# Binder replacements against a TagF protein, in questions and answers

Q: What are the two proteins?

A: The target is a type VI secretion system-associated protein, TagF, from Neisseriaceae; the chain shown may be only one domain of it. The binder is a 69-residue minibinder.

Target sequence: MLKQNEVYFFGKLNQSRDFIFSENLQTHDKIFWDNWFNRCSDQNKLISFTRKKYSPLQIWLFCIKLPDDLIYTGMAAGSSDRIGRKYPFVLFYKLSSIPESLDSLFFLLKKKNSFREILKEGECCIEDFYSSDTTENSILSESFHNFLSDSDGIGSFWQEIGSGYHIKHEGLPSCSLFNKLFGL

Starting binder sequence: MKFTKEERTAAFQFVYAIGGDISGMSKEEQDKYMKKVIKKNPKLFKEMMKAKNPEEKKLVKSIMKKVKQ

Predicted starting complex, target first:
């Protein structure tokens, strides 16, 4: 069974008034997500004010390549807190190799319903992401393998669960990417 | 003095958060640039890296020591 400190989460869930984050989340990892989410959420405040209802939930499976062979893999979705303040929720692993990253993506895909339940119920099923690894290959792994193998630098690859739609993004996450993933 | 992997990751994430850009730089150039940015913004670095436990306090102190030299 994998150690609890290999999975991290950060963002907002519907049952809490405050941010939700894992005990093991390091401050510099939190800064990475919060800078991107917070900056880009502010750009959409006017649009958010004029919309009264949320779009159907889009869930993204992702990998992000950062300097020094750091790879984030995880699942992310648009979310909100208990009083309706919009802010994404992300659950992720910190990895340093392509094989580990592919294994984690395959495991995450098997746990997509657990991730849906976290968003719906606000914290249930997080323990499902601590427990086991998997080594099964699939068409999903091939697409992520190609991204991980082909890119020399910083970038990310995002696959929408249930549709086959995906985004390849070069460089650090931007507000353009944020809007594609979590916007209207 | 050179950053460890964890120190470089933390330095990078801080530099990224305040609008810095390491695109097109070698690893040596990145380290020099990130050290300069932190050296010029030590108060902001400490505030944003707001250490919450002994391990993070050690990380911040180690980075600050290496930035000064």
């Amino acid at each position: 069974m994998l150690k609890q400190n290999e999975v991290y989460f950060f963002g907002k869930l519907n049952q809490s008034r405050d941010f939700i984050f894992s005990e093991n989340l390091q401050t510099h990892d939190k800064i990475f997500w919060d800078n991107w989410f917070n900056r880009c959420s502010d750009q959409n405040k006017l649009i958010s004010f004029t919309r009264k209802k949320y779009s159907p939930l889009q869930i993204w499976l992702f990998c992000i390549k950062l300097p020094d062979d750091l790879i984030y893999t995880g699942m992310a979705a648009g979310s909100s807190d208990r009083i309706g303040r919009k802010y994404p929720f992300v659950l992720f692993y910190k990895l340093s190799s392509i094989p580990e990253s592919l294994d984690s993506l395959f495991f995450l895909l098997k746990k997509k319903n657990s991730f849906r339940e976290i968003l719906k119920e606000g914290e249930c099923c997080i323990e499902d992401f601590y427990s086991s690894d998997t080594t099964e290959n699939s068409i999903l792994s091939e697409s992520f393998h190609n991204f991980l193998s082909d890119s020399d630098g910083i970038g990310s690859f995002w696959q929408e669960i249930g549709s086959g739609y995906h985004i390849k993004h070069e460089g650090l996450p931007s507000c353009s990417l944020f809007n594609k993933l979590f916007g209207l | 003095m050179k950053f460890t992997k964890e120190e470089r990751t933390a330095a990078f994430q801080f530099v990224y958060a305040i609008g810095g850009d390491i695109s097109g730089m070698s690893k040596e150039e990145q380290d020099k640039y990130m050290k300069k940015v932190i050296k010029k913004n030590p108060k902001l670095f400490k505030e944003m890296m707001k250490a919450k436990n002994p391990e993070e306090k050690k990380l911040v102190k180690s980075i600050m020591k290496k930035v000064k030299q």

Q: Where does the binder sit?

A: It covers a patch of the target built from helices (His28, Ile31, Phe32, Asn35, Trp36), strands (Leu66, Pro67, Leu70, Tyr72) and loops (Gln26, Asp68, Ile154, Leu172, Pro173). The patch is largely greasy and aromatic, with an acid, Asp68, at one edge. The binder's helix 1 supplies most of the contacts, and helices 2, 3 and 4 add a few.

Q: How is each mutant judged?

A: Against the parent, meaning the best design so far; a mutant that outranks the parent takes its place. Structures and effects are all computed, by comparing how a structure prediction model scores each interface, and nothing here was measured.

## T9I

Q: With respect to the target, does the T9I mutant of the binder bind more tightly than the parent?

A: No, predicted binding is essentially unchanged, and the parent stays. Thr9, on helix 1, only grazes the target's His28 and Leu70. Ile9 lies against Asp68 and Leu70 instead, but the binder's Glu6 loses its hydrogen bond to Gln26 and Met48 loses Ile31. Small gains and losses may simply offset each other.

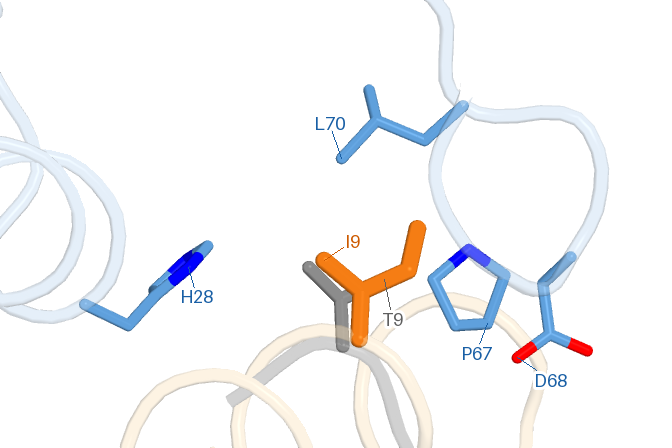
Close-up of T9I, with the old side chain in gray, the new one in orange and the target's His28, Pro67, Asp68 and Leu70 in blue. Each close-up shows one of several predicted models, with close polar atoms joined by dashes; the text follows the consensus of the predictions, so the two can differ.

## Q13F

Q: Would Q13F help or hurt the interaction with the target?

A: Help, and by a large margin in the prediction; this mutant becomes the parent. Gln13, mid-helix 1, hydrogen-bonds to the target's His28, Tyr72 and the backbone of Asp29. Phe13 gives up those bonds and nestles among His28, Asp29, Phe32, Leu66 and Tyr72. A nonpolar aromatic ring probably suits this mostly greasy, aromatic pocket better than a polar amide does.

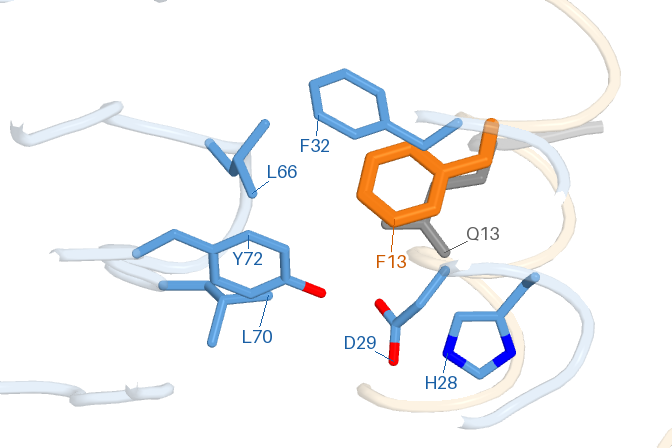
Close-up of Q13F with the target's His28, Asp29, Phe32, Leu66, Leu70 and Tyr72.

## K5A

Q: Would K5A be a gain or a loss for binding to the target?

A: Neither one, by prediction, so the parent is kept. Lys5, near the start of helix 1, hydrogen-bonds to the backbone of the target's Asp68 and rests against that residue. Ala5 still touches Asp68 but cannot make the bond. The lysine's bond therefore seems to contribute little here.

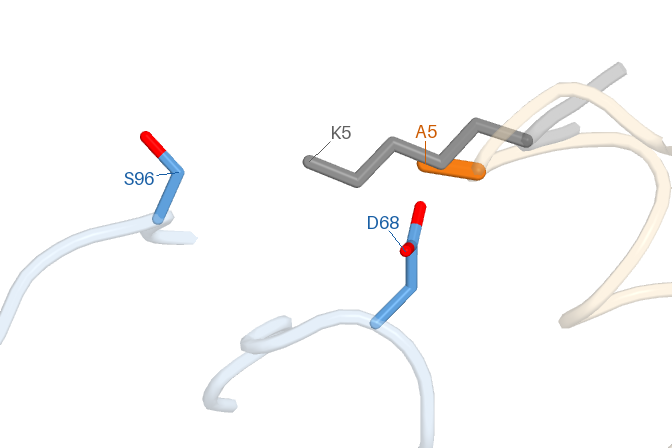
Close-up of K5A with the target's Asp68 and Ser96.

## E56Q

Q: Does E56Q strengthen the binding of the binder to the target?

A: No, binding is predicted to get much weaker, and the parent remains. Glu56, on helix 4, hydrogen-bonds to both the side chain and the backbone of the target's Thr27. Gln56 is similar in size but carries no negative charge, which may matter. The model finds no dependable placement for this mutant, so its contacts cannot settle the reason.

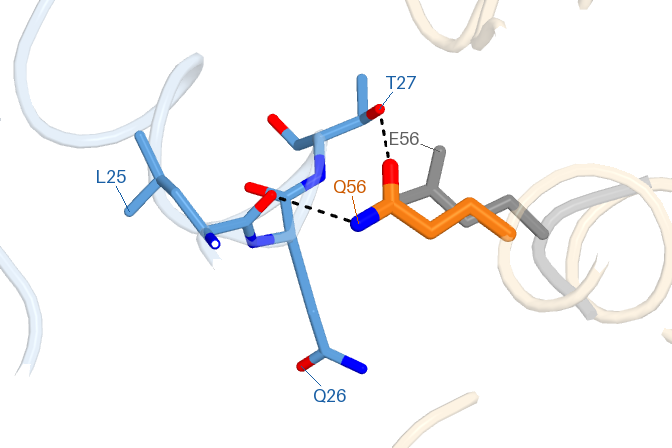
Close-up of E56Q with the target's Leu25, Gln26 and Thr27.

## A17Q

Q: In terms of binding, is the A17Q mutant an improvement or a regression over the parent?

A: A regression, and a large one as modelled; the parent stands. Ala17, on helix 1, sits against the target's Asn35. Gln17 keeps that contact and adds Ile31, yet the binder's Tyr16 loses a hydrogen bond to Arg39 and Met49 loses Ile31. The longer side chain is probably too bulky for this spot and disturbs its neighbors.

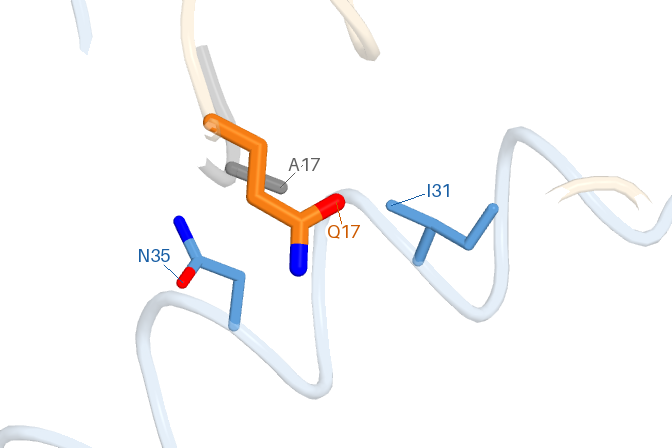
Close-up of A17Q with the target's Ile31 and Asn35.

## E6D, F13W and K27L

Q: With respect to the target, does the mutant carrying E6D, F13W and K27L bind more tightly than the parent?

A: No; binding is predicted to be far weaker, and the parent is retained. In the parent, Glu6 hydrogen-bonds to the target's Gln26, Phe13 fills the pocket around Phe32, and Lys27, on helix 2, forms a salt bridge with Asp68. The mutant has no reliable modelled pose. Losing the lysine's charge beside Asp68 could hurt, but the three replacements cannot be separated.

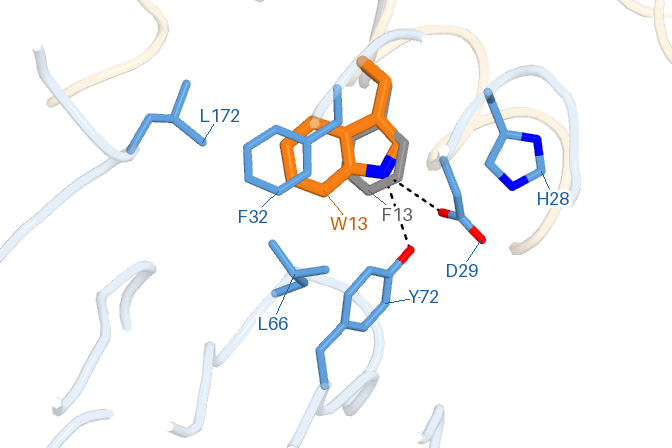
Close-up of F13W with the target's His28, Asp29, Phe32, Leu66, Tyr72 and Leu172.

## K5Y, F12L and K50S

Q: Would K5Y, F12L and K50S together help or hurt the interaction with the target?

A: Hurt, severely, according to the prediction; the parent is unchanged. Lys5 touches Asp68, Phe12 on helix 1 lies against the target's Pro67, Ile154 and Leu172, and Lys50, in a loop, has only a faint contact with Thr27. Again the model offers no trustworthy pose. Leu12 is smaller and lacks the ring, a possible cause, but blame cannot be assigned within the trio.

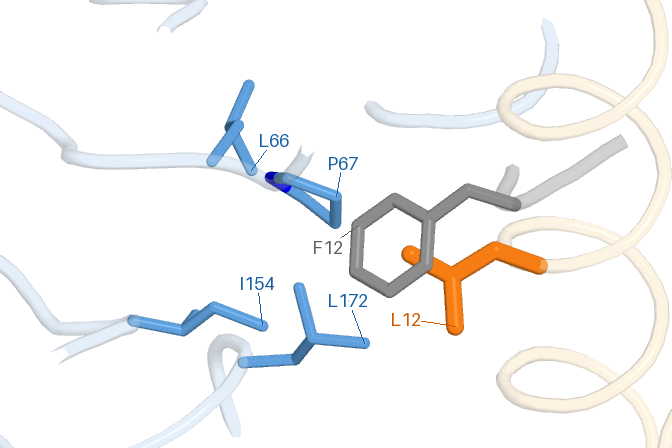
Close-up of F12L with the target's Leu66, Pro67, Ile154 and Leu172.

## F13H

Q: Would F13H be a gain or a loss for binding to the target?

A: A loss, in the model's estimate, so the parent holds. Phe13 touches the target's His28, Asp29, Phe32, Leu66 and Tyr72. His13 keeps His28 and Phe32 and gains hydrogen bonds to Asp29 and Tyr72, but no longer lies against Leu66. The ring is still aromatic but more polar, which probably suits the pocket less well.

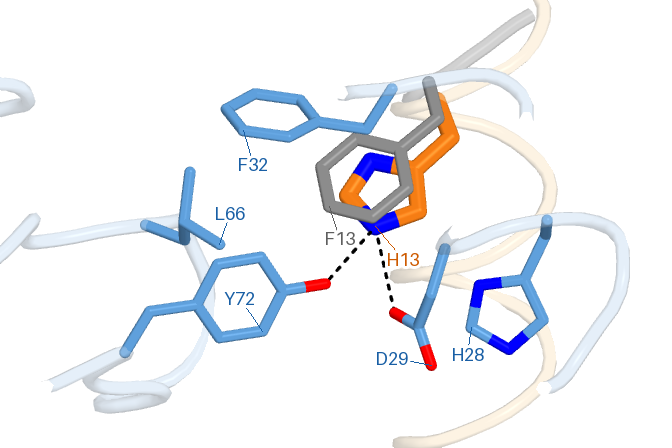
Close-up of F13H with the target's His28, Asp29, Phe32, Leu66 and Tyr72.

## E6Y

Q: Does E6Y strengthen the binding of the binder to the target?

A: No, binding is predicted to get weaker, and the parent stays. Glu6, on helix 1, hydrogen-bonds to the target's Gln26. Tyr6 keeps that bond and also leans on Gln26 and His28. On contacts alone it should do no worse, so they leave this result unexplained.

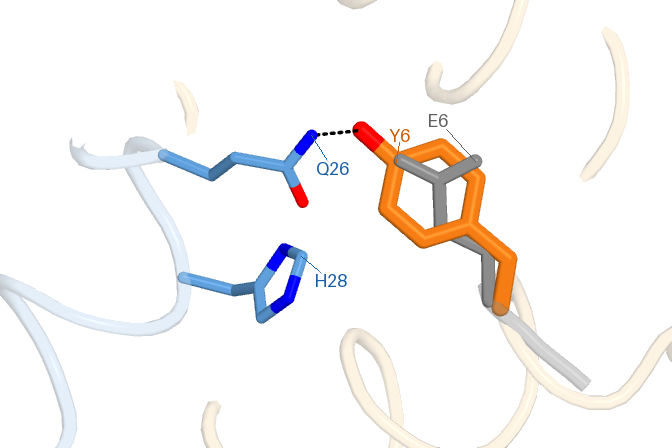
Close-up of E6Y with the target's Gln26 and His28.

## R8Y

Q: In terms of binding, is the R8Y mutant an improvement or a regression over the parent?

A: An improvement, as predicted, and it becomes the new parent. Arg8, on helix 1, forms a salt bridge with the target's Asp68. Tyr8 gives that up and settles against Pro67, while the binder's Ser23 picks up a contact with Ile154. An aromatic ring against a proline is a favorable pairing, and may repay the lost charge pair.

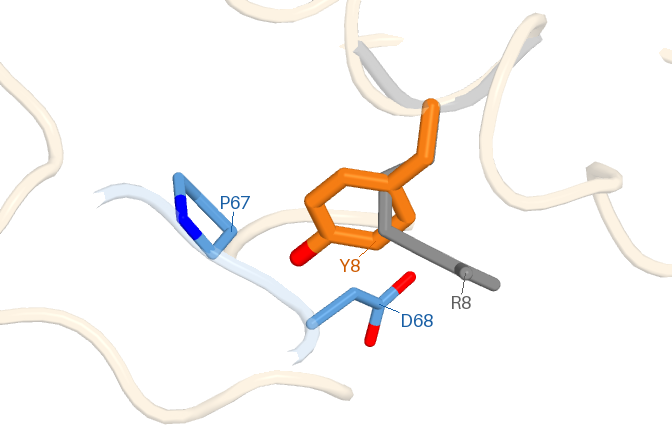
Close-up of R8Y with the target's Pro67 and Asp68.

## Y8E

Q: With respect to the target, does the Y8E mutant bind more tightly than the parent?

A: No; predicted binding is much weaker, and the parent is kept. Tyr8 rests on the target's Pro67, whereas Glu8 brings a negative charge up to the negative Asp68. The whole pose shifts: the binder's Lys27 loses its salt bridge with Asp68, and Tyr16 loses Trp36. Repulsion between like charges is the likely reason.

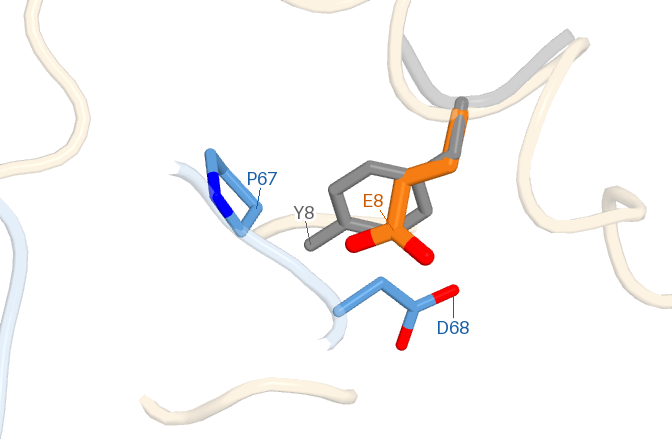
Close-up of Y8E with the target's Pro67 and Asp68.

## Y8R, Y16W and M48K

Q: Would Y8R, Y16W and M48K together help or hurt the interaction with the target?

A: Help, the model predicts, and this mutant becomes the parent. Arg8 restores the salt bridge with the target's Asp68 in place of Tyr8's contact with Pro67. On helix 1, Tyr16 touches Phe32, Trp36 and Leu172 and hydrogen-bonds to Arg39 and the backbone of Pro173; Trp16 drops both bonds but covers Phe32, Asn35, Trp36, Leu172 and Pro173. On helix 3, Met48 leaves Ile31, and Lys48 makes only slight contact. This mutant alone cannot say which replacement earns the gain.

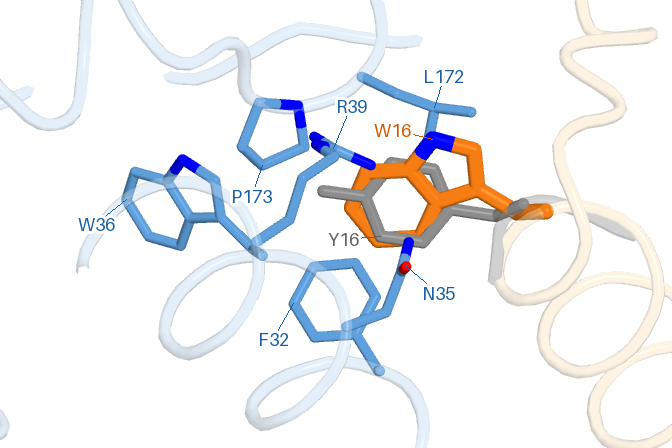
Close-up of Y16W with the target's Phe32, Asn35, Trp36, Arg39, Leu172 and Pro173.

## W16Y

Q: Would W16Y be a gain or a loss for binding to the target?

A: A loss, by prediction, and the parent stays. Tyr16 regains the hydrogen bonds to the target's Arg39 and the backbone of Pro173, but gives up the tryptophan's contact with Asn35 and its packing against Pro173. This single replacement isolates position 16: in this parent, tryptophan is favored, probably because its larger ring system covers more of the surface.

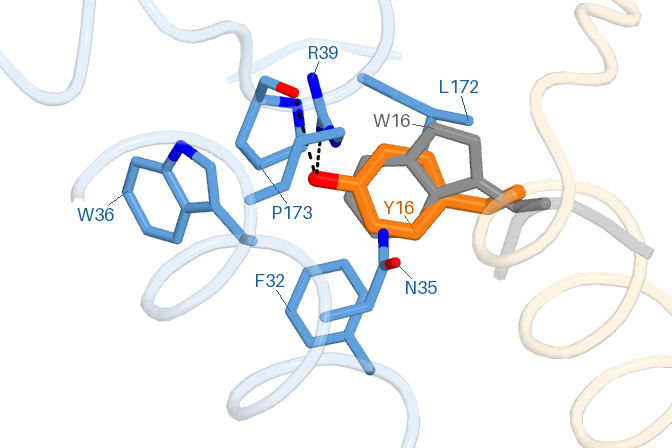
Close-up of W16Y with the target's Phe32, Asn35, Trp36, Arg39, Leu172 and Pro173.

## E56D

Q: Does E56D strengthen the binding of the binder to the target?

A: No, predicted binding stays about the same, and the parent is retained. Asp56 keeps both of Glu56's hydrogen bonds to the target's Thr27, side chain and backbone, and adds a contact with Gln26. The shorter side chain still carries the negative charge, which fits the idea that an acid is what counts here.

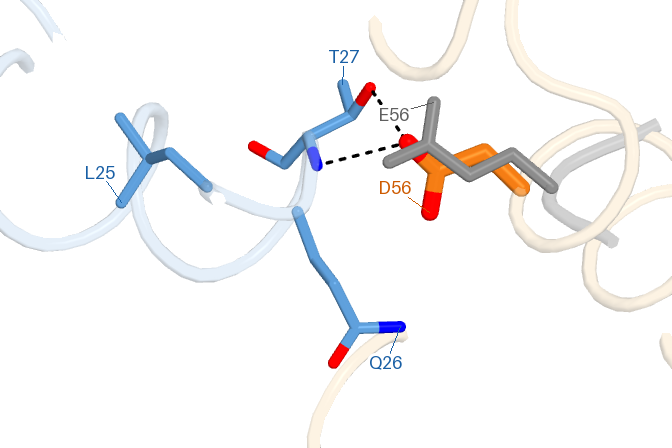
Close-up of E56D with the target's Leu25, Gln26 and Thr27.

## K5N, A10N and F12W

Q: In terms of binding, is the mutant with K5N, A10N and F12W an improvement or a regression over the parent?

A: A regression, predicted to be large; the parent stands. All three positions are on helix 1: Lys5 touches the target's Asp68, Ala10 meets His28, and Phe12 lies against Pro67, Ile154 and Leu172. The mutant's pose is too uncertain to read contacts from. Asn10 puts a larger, polar group where a small one fits, but no single replacement can be blamed.

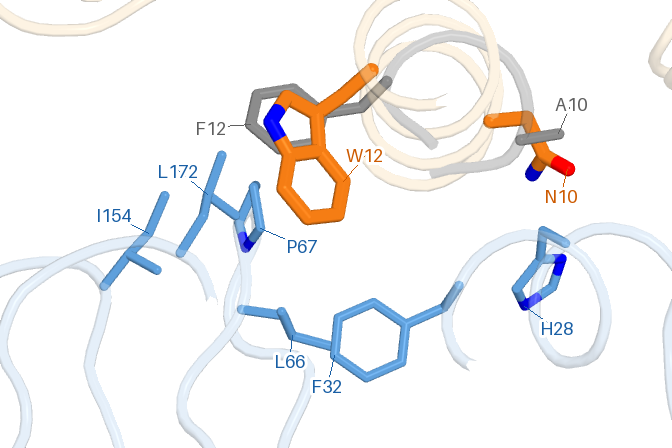
Close-up of F12W and A10N with the target's His28, Phe32, Leu66, Pro67, Ile154 and Leu172.

## R8Q, F12W and F13L

Q: With respect to the target, does the mutant carrying R8Q, F12W and F13L bind more tightly than the parent?

A: No; it is predicted to bind far more weakly, leaving the parent in place. Gln8 loses the salt bridge with the target's Asp68. Trp12 gains Phe32 and Leu66 but loses Ile154, and Leu13 keeps His28 and Phe32 but loses Leu66 and Tyr72. The binder's Glu6 also loses its bond to Gln26. The lost charge and the lost ring at 13 may both contribute, in shares that remain unknown.

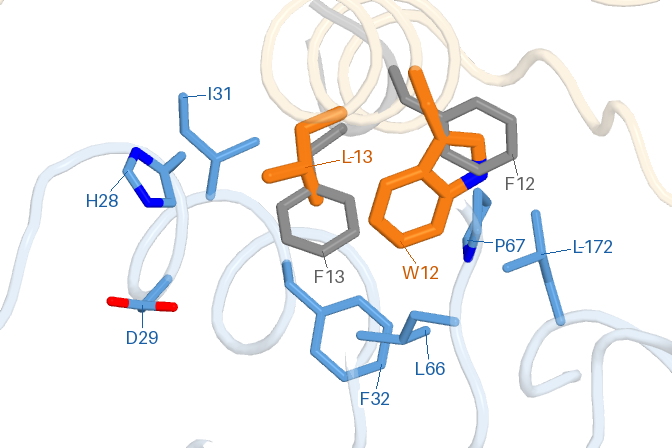
Close-up of F13L and F12W with the target's His28, Asp29, Ile31, Phe32, Leu66, Pro67 and Leu172.

## S23D

Q: Would S23D help or hurt the interaction with the target?

A: Neither, really, in the prediction, and the parent is kept. Ser23, in a loop, has only a marginal contact with the target's Ile154, and Asp23 has no lasting contact at all. With so little at stake, a neutral result is unsurprising.

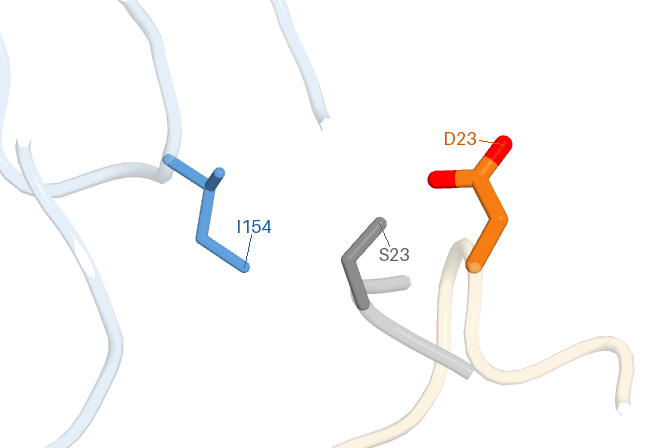
Close-up of S23D with the target's Ile154.

## E6L, T9W and F13L

Q: Would E6L, T9W and F13L together be a gain or a loss for binding to the target?

A: A loss, and a large one as computed; the parent remains. Leu6 keeps the target's His28 but cannot hydrogen-bond to Gln26. Trp9 reaches His28, Phe32, Leu66, Pro67 and Leu70, while Leu13 loses Leu66 and Tyr72. The binder's Ala10 and Phe12 also lose contacts. The large Trp9 may crowd its neighbors, though the trio hides each part's share.

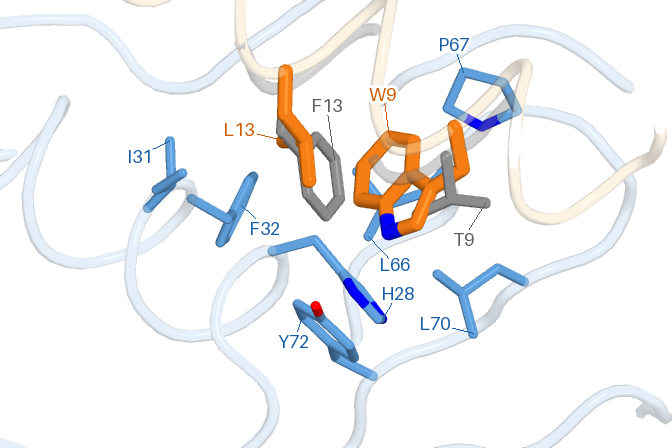
Close-up of F13L and T9W with the target's His28, Ile31, Phe32, Leu66, Pro67, Leu70 and Tyr72.

## The final design

Q: Which design ranks best overall?

A: The mutant that brought in Y8R, Y16W and M48K. Relative to the start it carries Q13F, Y16W and M48K, with Arg8 back in place, and its predicted gain over the start is large.

Final binder sequence: MKFTKEERTAAFFFVWAIGGDISGMSKEEQDKYMKKVIKKNPKLFKEKMKAKNPEEKKLVKSIMKKVKQ

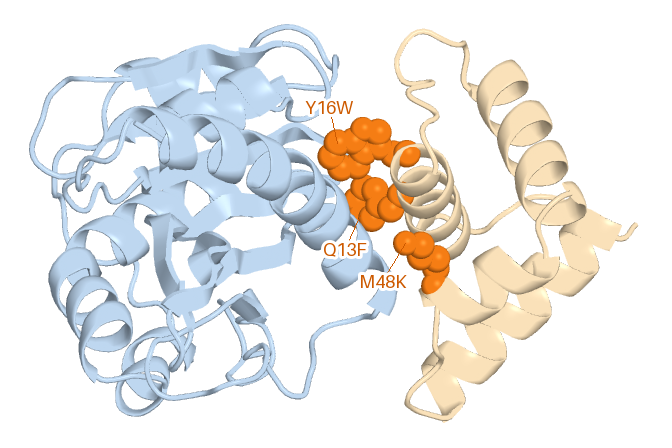
The whole final complex, with the target in pale blue, the binder in pale orange and the side chains that differ from the start as orange spheres.

## What this target wants from a binder

Q: Which positions carry the interface, and what does each need?

A: The predictions favor a helix 1 that presents aromatic side chains to the greasy patch. Position 13 prefers phenylalanine: glutamine and histidine both rank lower, while tryptophan and leucine appear only in losing combinations. Position 16 favors tryptophan over tyrosine. Phe12 serves well against Pro67, Ile154 and Leu172, but its alternatives were never tried alone.

Q: Where does charge matter?

A: Near the target's Asp68, the predictions favor avoiding a negative charge. At position 8, arginine and tyrosine both appear in strong designs, while glutamate fares very badly. Lys27 also pairs with Asp68, though its importance was never isolated. At position 56, an acid facing Thr27 is favored: aspartate matches glutamate, and glutamine does far worse.

Q: What should be left alone, and what is free to change?

A: Ala17 is best kept small, and Glu6 is preferred to tyrosine, for reasons the contacts do not show. Positions 5, 9 and 23 each tolerate one single replacement (K5A, T9I, S23D), so they look like places to adjust other properties. The effect of Lys48 remains unknown, because it arrived with other changes. Above all, the predictions favor fit over contact count: several mutants gain contacts and still rank lower.